# Nanobody design against RusA, swap by swap

The target is RusA, a DNA-cutting endodeoxyribonuclease from an unclassified tailed phage (Caudoviricetes), though the sequence may cover just one domain.

Target: MKVVIEIPDAHPLLSINRLMSEHWRTRQKSSKYWRKAGFESVKDLAPLEPPVTCDVYIYRPRAGRYDPGNYYPTAKAIIDGMVDAGILPDDSFEYLDGAHLHHGGIDRENPRLEIFFSLYERKK

Starting nanobody: QVQLVESGGGPVEAGGSLRLSCAASGRTDSARFMAWFRQAPGKEREFLSVLYLYLDIVSIADSVKGRFTMSRDPAKITVYLQMNGLKPEDTAVYYCAAGKRFPGSAGLQPGDDDDWGQGTQVTVSS

Backbone model:
Amino acid sequence: MKVVIEIPDAHPLLSINRLMSEHWRTRQKSSKYWRKAGFESVKDLAPLEPPVTCDVYIYRPRAGRYDPGNYYPTAKAIIDGMVDAGILPDDSFEYLDGAHLHHGGIDRENPRLEIFFSLYERKK
Amino acid sequence: QVQLVESGGGPVEAGGSLRLSCAASGRTDSARFMAWFRQAPGKEREFLSVLYLYLDIVSIADSVKGRFTMSRDPAKITVYLQMNGLKPEDTAVYYCAAGKRFPGSAGLQPGDDDDWGQGTQVTVSS
Repeated sequence: MKVVIEIPDAHPLLSINRLMSEHWRTRQKSSKYWRKAGFESVKDLAPLEPPVTCDVYIYRPRAGRYDPGNYYPTAKAIIDGMVDAGILPDDSFEYLDGAHLHHGGIDRENPRLEIFFSLYERKK
Repeated sequence: QVQLVESGGGPVEAGGSLRLSCAASGRTDSARFMAWFRQAPGKEREFLSVLYLYLDIVSIADSVKGRFTMSRDPAKITVYLQMNGLKPEDTAVYYCAAGKRFPGSAGLQPGDDDDWGQGTQVTVSS
């Protein structure tokens, strides 16, 4: 399953640094925005058959060095919203491997997250 | 487990209004949605409305849009179904459900693990 969520200018990605440094009300508003975006992205889709792996690809508007993993708080909020909409029973390790964050590329006109759910293959 | 108790049903004349209540107790912190359904004699259970508890989002079935609204008491785990412009075809047993998973349009039926109330009868006379 592939889901695309746009990154609007008005709602920058929530990073680990922002999560740790911002006032709790500002942080809560940003987290709720991304949680609602996750909900809306899958509310009309059929549920997934767990367990699944979640991979998130970040398409930025400008080049630059960064660590994609710093945006895990955004991915977590989005997944919580998808769980609210019922695509998975919850986001525990029993059902979900990830989210795994990746650099997707540069897209000046359409900055976005591309989110993939695929069959999970447990390693022993 | 969530225990659910519906109330507010009864007889009503066509064109009238009723407000149904569903009070939740028990392990209510595990629920992610609460929903209203109805079942008329000889028919399958029909989805009416769902409230997604964290985001406070309501979805209402097209068949009752404009006549039915769903709301909650912010101080209690109680949801309401306000029914206006009632018709004889609204006669049914009305059920409340709660659980963890209610997928949008694909989730017009709750899963087997969801909790249900015993229902309240609504009878609309002409």

The site combines a helical stretch (K32, R35, K36, F39), the following loop (K43 to P47), and a helix end running into another loop (V83 to P89). Numbering is sequential along each chain, with no antibody scheme applied.

All structures and binding effects here are computed predictions, not experimental results. Each step made several swaps in the template, meaning the best design so far. Swapped residues are always the nanobody's, and their contacts are the target's.

## 1. Y54H, P103Y

Y54 in CDR2 lay against R35, and P103 in CDR3 against P47. For binding, the pair was predicted to be detrimental. No reliable pose emerged. Histidine may have covered the arginine less well, or tyrosine may have fitted poorly beside P47.

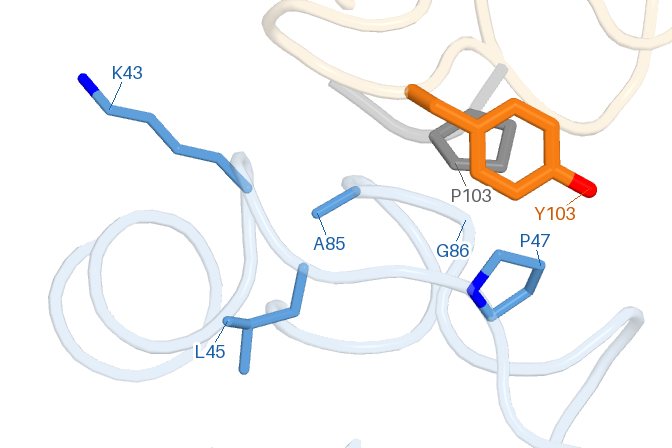
P103Y near target K43, P47 and G86, with the old side chain gray, the new one orange and target residues blue, as in all close-ups. These views use one predicted model apiece and draw its polar contacts as dashes; a bond that most other predictions lack is treated as absent in the text.

## 2. Y54L, I57V, S105R

In CDR2, Y54 met R35 and I57 met F39, while CDR3's S105 grazed K43 and D44. Bearing these swaps, the nanobody was predicted to bind much less strongly. Its placement was uncertain, but losing a ring and shortening a hydrophobic side chain plausibly weakened its hold on the helix.

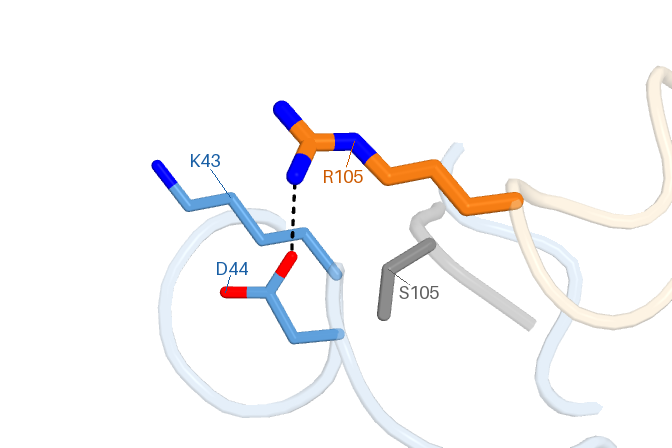
S105R with target K43 and D44.

## 3. L55D, S105N

CDR2's L55 nestled among K32, R35, K36 and F39, and S105 brushed K43 and D44. Predicted affinity fell far below the template's, with no dependable pose. Aspartate looks attractive beside three basic residues, but their long carbon stems and the F39 ring probably prefer a nonpolar neighbor.

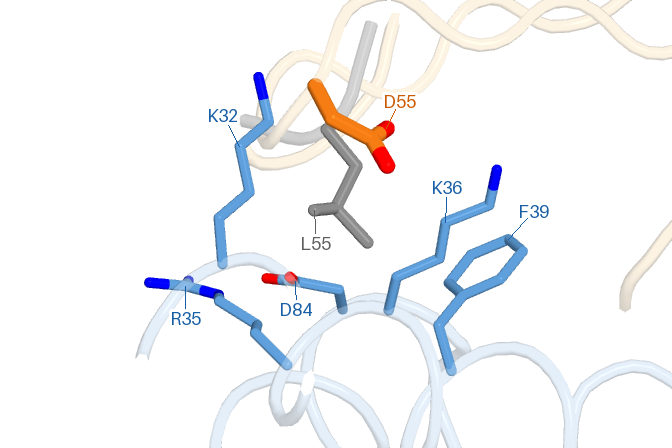
L55D laid onto the earlier pose, with target K32, R35, K36 and F39.

## 4. R32L, I57F

The nanobody's R32, in CDR1, touched V83 and hydrogen-bonded to the P89 backbone, while I57 rested on F39. The swaps were computed to be strongly detrimental, and the docking was unresolved. Leucine's side chain cannot make that hydrogen bond, and phenylalanine may have crowded F39.

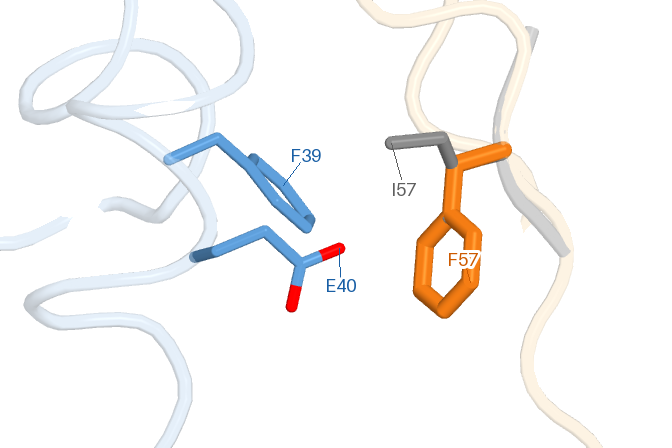
I57F laid onto the earlier pose, with target F39 and E40.

## 5. Y54W, F102L, P103V

Y54 contacted R35; in CDR3, F102 skimmed A85 and G86, and P103 met P47. This variant was expected to bind less strongly. Without a trustworthy pose, there were no contacts to explain why. The original nanobody remained the template.

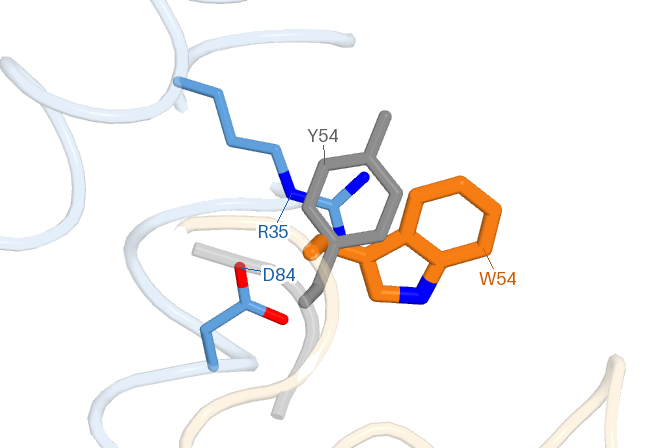
Y54W with target R35 and D84.

## 6. L55V, G104Y

L55 touched K32, R35, K36 and F39, and CDR3's G104 made a backbone-to-backbone hydrogen bond with K43. The model showed a gain in affinity, making this the new template.

V55 kept all those neighbors except K32. Y104 lay against F39 and K43, its backbone now bonding to A85. Elsewhere, the nanobody's R32 gained a salt bridge to D84, though close to the like-charged R35, and its Y52 reached D84. Its R101 lost a hydrogen bond to the I87 backbone. A ring where glycine offered no side chain probably buried more surface, but neither swap was tested alone.

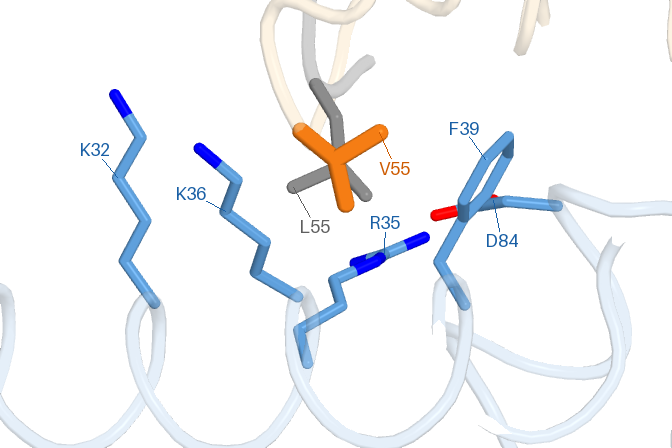
L55V with target K32, R35, K36 and F39.

## 7. V55I, D56S, Y104E

V55 sat against R35, K36 and F39, neighboring D56 formed a salt bridge with K32, and Y104 covered F39 and K43. The combination was predicted to be very detrimental and gave no credible pose. Giving up both a charge pair and an aromatic contact was a likely cause.

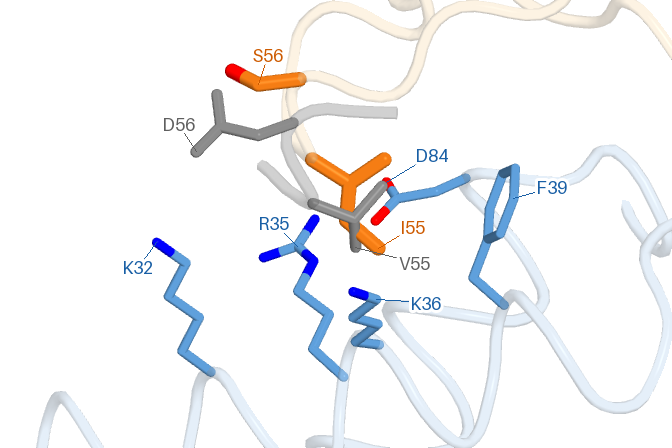
V55I and D56S with target K32, R35, K36 and F39.

## 8. F102V, P103G, S105R

F102 lightly touched D84 and A85, and P103 did the same at A85 and G86. S105 met D44 and hydrogen-bonded to the L45 backbone. With these swaps, modelled binding was much weaker.

The pose shifted. R105 bonded to the backbones of V42, K43, L45 and A85, V102 only grazed D84, and G103 made no lasting contact. The nanobody's R101 gained a salt bridge to D90 but lost G86, and its R32 left V83. The new bonds apparently did not repay those losses or a floppier loop.

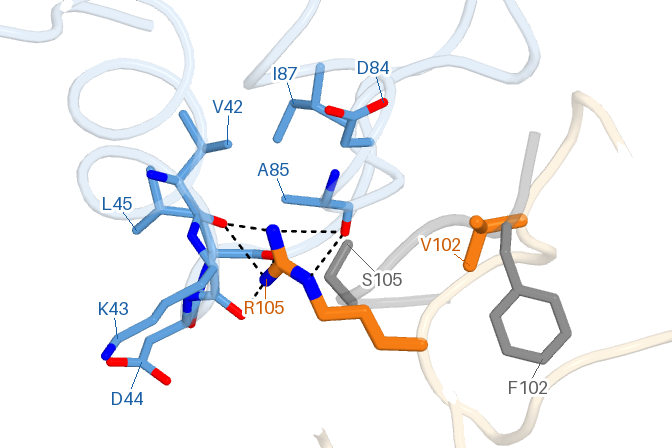
S105R and F102V, with the old binder laid onto the new pose, near target K43, D44, L45 and D84.

## 9. Y52I, Y54Q, V55G

These CDR2 residues lined the site: Y52 on F39 and D84, Y54 on R35, and V55 on R35, K36 and F39. Predicted affinity dropped relative to the template.

The nanobody docked differently, with I52 on Y72, G55 brushing H100, and Q54 touching F93 and bonding to the L96 and G98 backbones. Stripping two rings and a valine probably left too little to hold the original site.

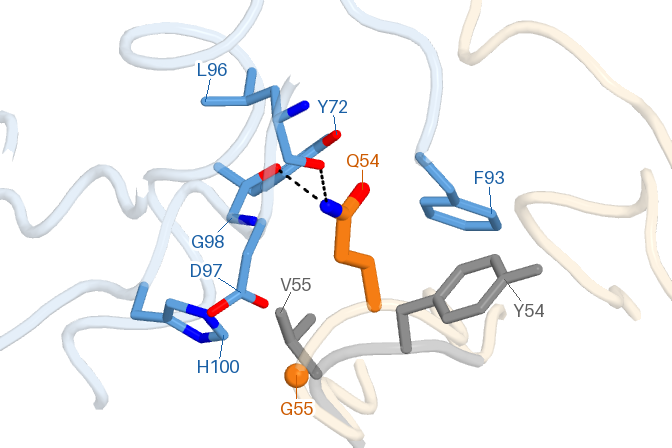
Y54Q and V55G, with the old binder laid onto the new pose, near target F93, L96, G98 and H100.

## 10. Y52T, D56Q

Y52 spanned F39 and D84, and D56 paired with K32. The swaps were computed to be highly detrimental to binding, leaving the pose in doubt. Threonine likely lacked tyrosine's reach, and neutral glutamine cannot form a salt bridge.

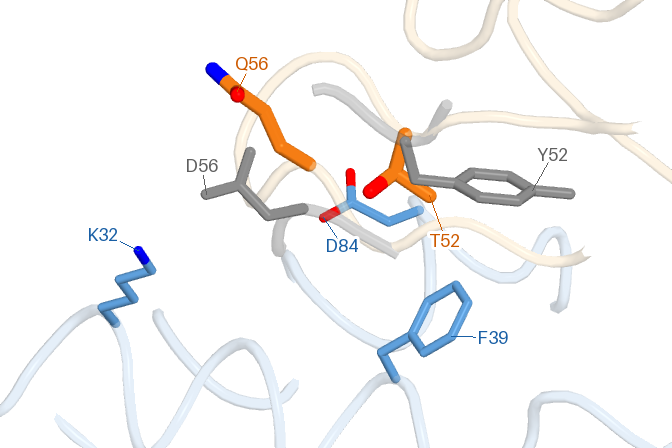
Y52T and D56Q with target K32, F39 and D84.

## 11. Y54R, F102L, Y104T

Y54 leaned on R35, F102 skimmed D84 and A85, and Y104 lay over F39 and K43. The resulting nanobody was predicted to bind far less strongly and could not be placed reliably. Three rings went at once, and R54 may also have repelled the target's R35.

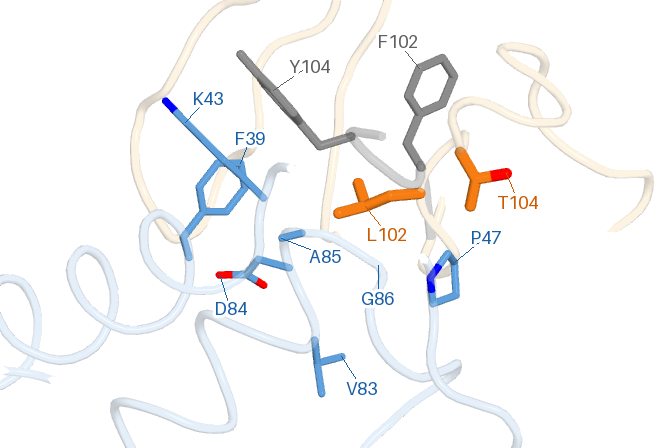
Y104T and F102L laid onto the earlier pose, with target F39, K43, D84 and A85.

## 12. D56P, I57V, R101K

D56 paired with K32, and I57 touched K36 and F39. CDR3's R101 ran along G86, L88 and P89, hydrogen-bonding to the G86 backbone. The model showed a large loss of affinity and no settled pose. Lysine keeps the charge but lacks arginine's flat bonding group, while proline removes the salt bridge and may distort CDR2.

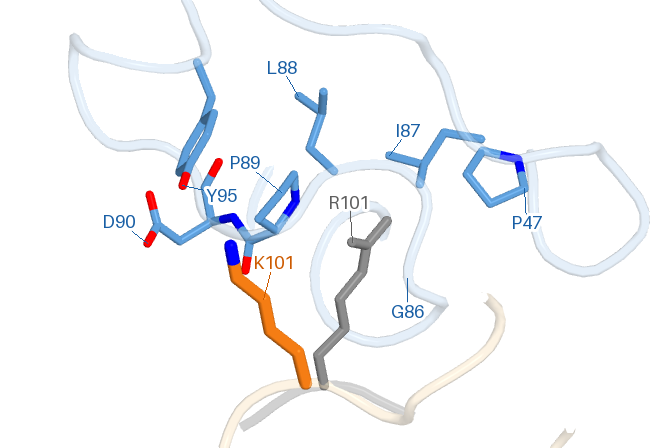
R101K laid onto the earlier pose, with target G86, L88 and P89.

## 13. Y54H, Y104R

Y54 contacted R35, and Y104 contacted F39 and K43. Together, the swaps were predicted to be severely detrimental.

H54 still met R35. R104 bonded to the backbones of V42, K43, L45 and A85 but no longer touched F39. The nanobody's R101 also lost G86, and its S105 lost D44. As in step 8, an arginine bonding to this loop coincided with R101 slipping, suggesting a poor trade.

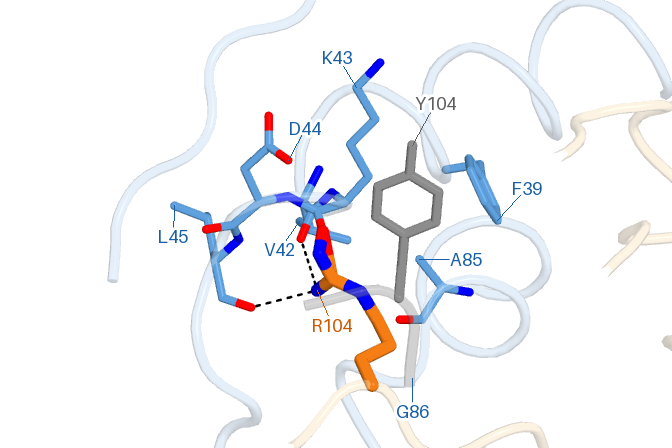
Y104R with target F39, V42, K43, L45 and A85.

## 14. F102V, S105L

F102 had only glancing contact with D84 and A85, while S105 touched D44 and bonded to the L45 backbone. Computed binding was much weaker, with no convincing pose. Position 105 may have little room, or F102 may support CDR3's shape.

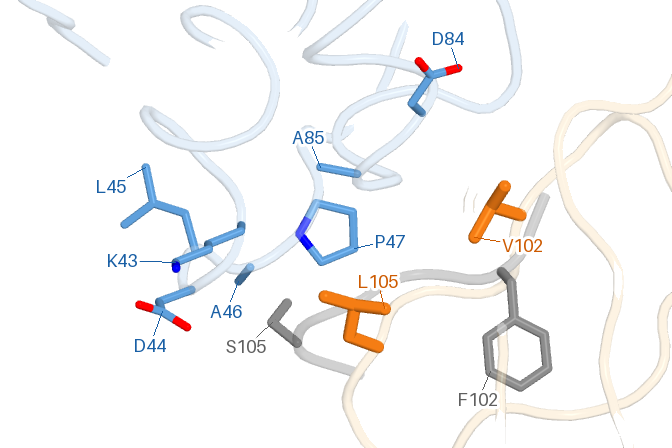
S105L and F102V with target D44, L45, D84 and A85.

## 15. R32S, D56N, Y104D

The nanobody's R32 and D56 formed salt bridges with the target's D84 and K32, respectively, and Y104 covered F39 and K43. Predicted affinity fell steeply, and the docking was uncertain. Losing both bridges and the ring probably outweighed any attraction between D104 and K43.

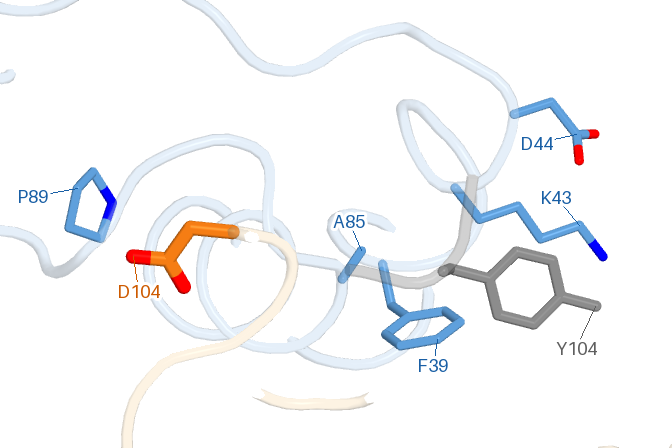
Y104D laid onto the earlier pose, with target F39, K43 and D44.

## 16. P103L, A106G, D112A

P103 just brushed A85 and G86, while A106 and D112, also in CDR3, had no persistent target contact. For binding, the set was predicted to be beneficial, and it became the template.

L103 settled against P47 and G86, while G106 and A112 stayed out of steady contact. The nanobody's Y104 lost its backbone bond to A85, and its S105 lost D44. Better nonpolar contact from leucine is a plausible reason, though the other swaps could have helped through loop shape or charge.

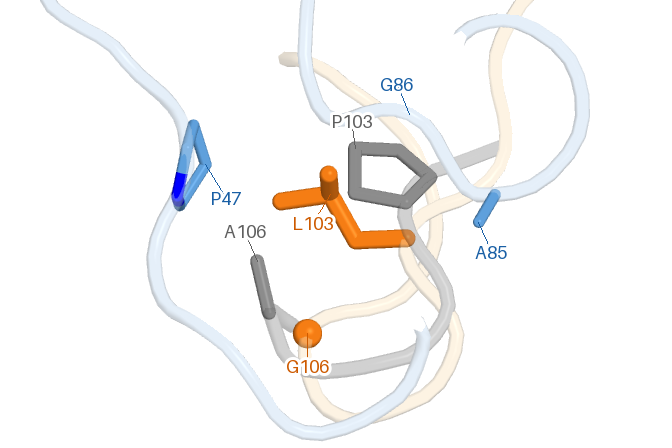
P103L and A106G with target P47, A85 and G86.

## What the target wants

The best design carried L55V, P103L, G104Y, A106G and D112A. It was predicted to bind far better than the start, with moderate confidence in its interface.

Final nanobody: QVQLVESGGGPVEAGGSLRLSCAASGRTDSARFMAWFRQAPGKEREFLSVLYLYVDIVSIADSVKGRFTMSRDPAKITVYLQMNGLKPEDTAVYYCAAGKRFLYSGGLQPGADDDWGQGTQVTVSS

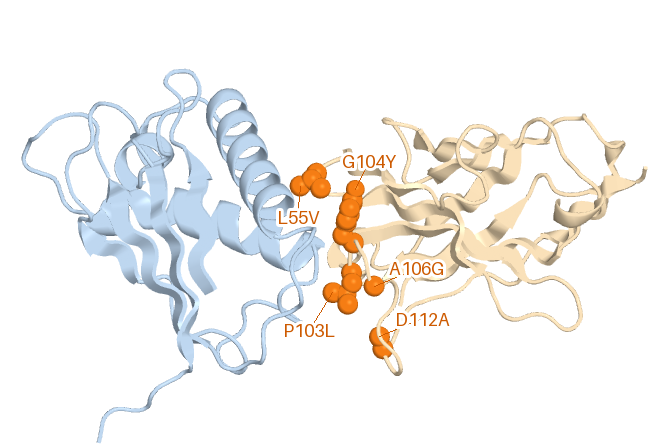
The final complex, with the target pale blue, the nanobody pale orange and side chains that differ from the start as orange spheres.

Because swaps came in groups, single-position preferences are inferences. The predictions favor surrounding the target's F39 with aromatic and aliphatic side chains, here the nanobody's Y52, V55, I57 and Y104. They also favor tyrosine at 54 against R35 and leucine at 103 against P47 and G86.

Around that core, the favored binder keeps R32 paired with the target's D84, D56 paired with its K32, and R101 along its G86 to P89 loop. The predictions argue against charges at 55 or 104, bulkier residues at 105, and trading away the aromatic rings, including F102. Extra hydrogen bonds were no bargain when existing contacts were lost with them.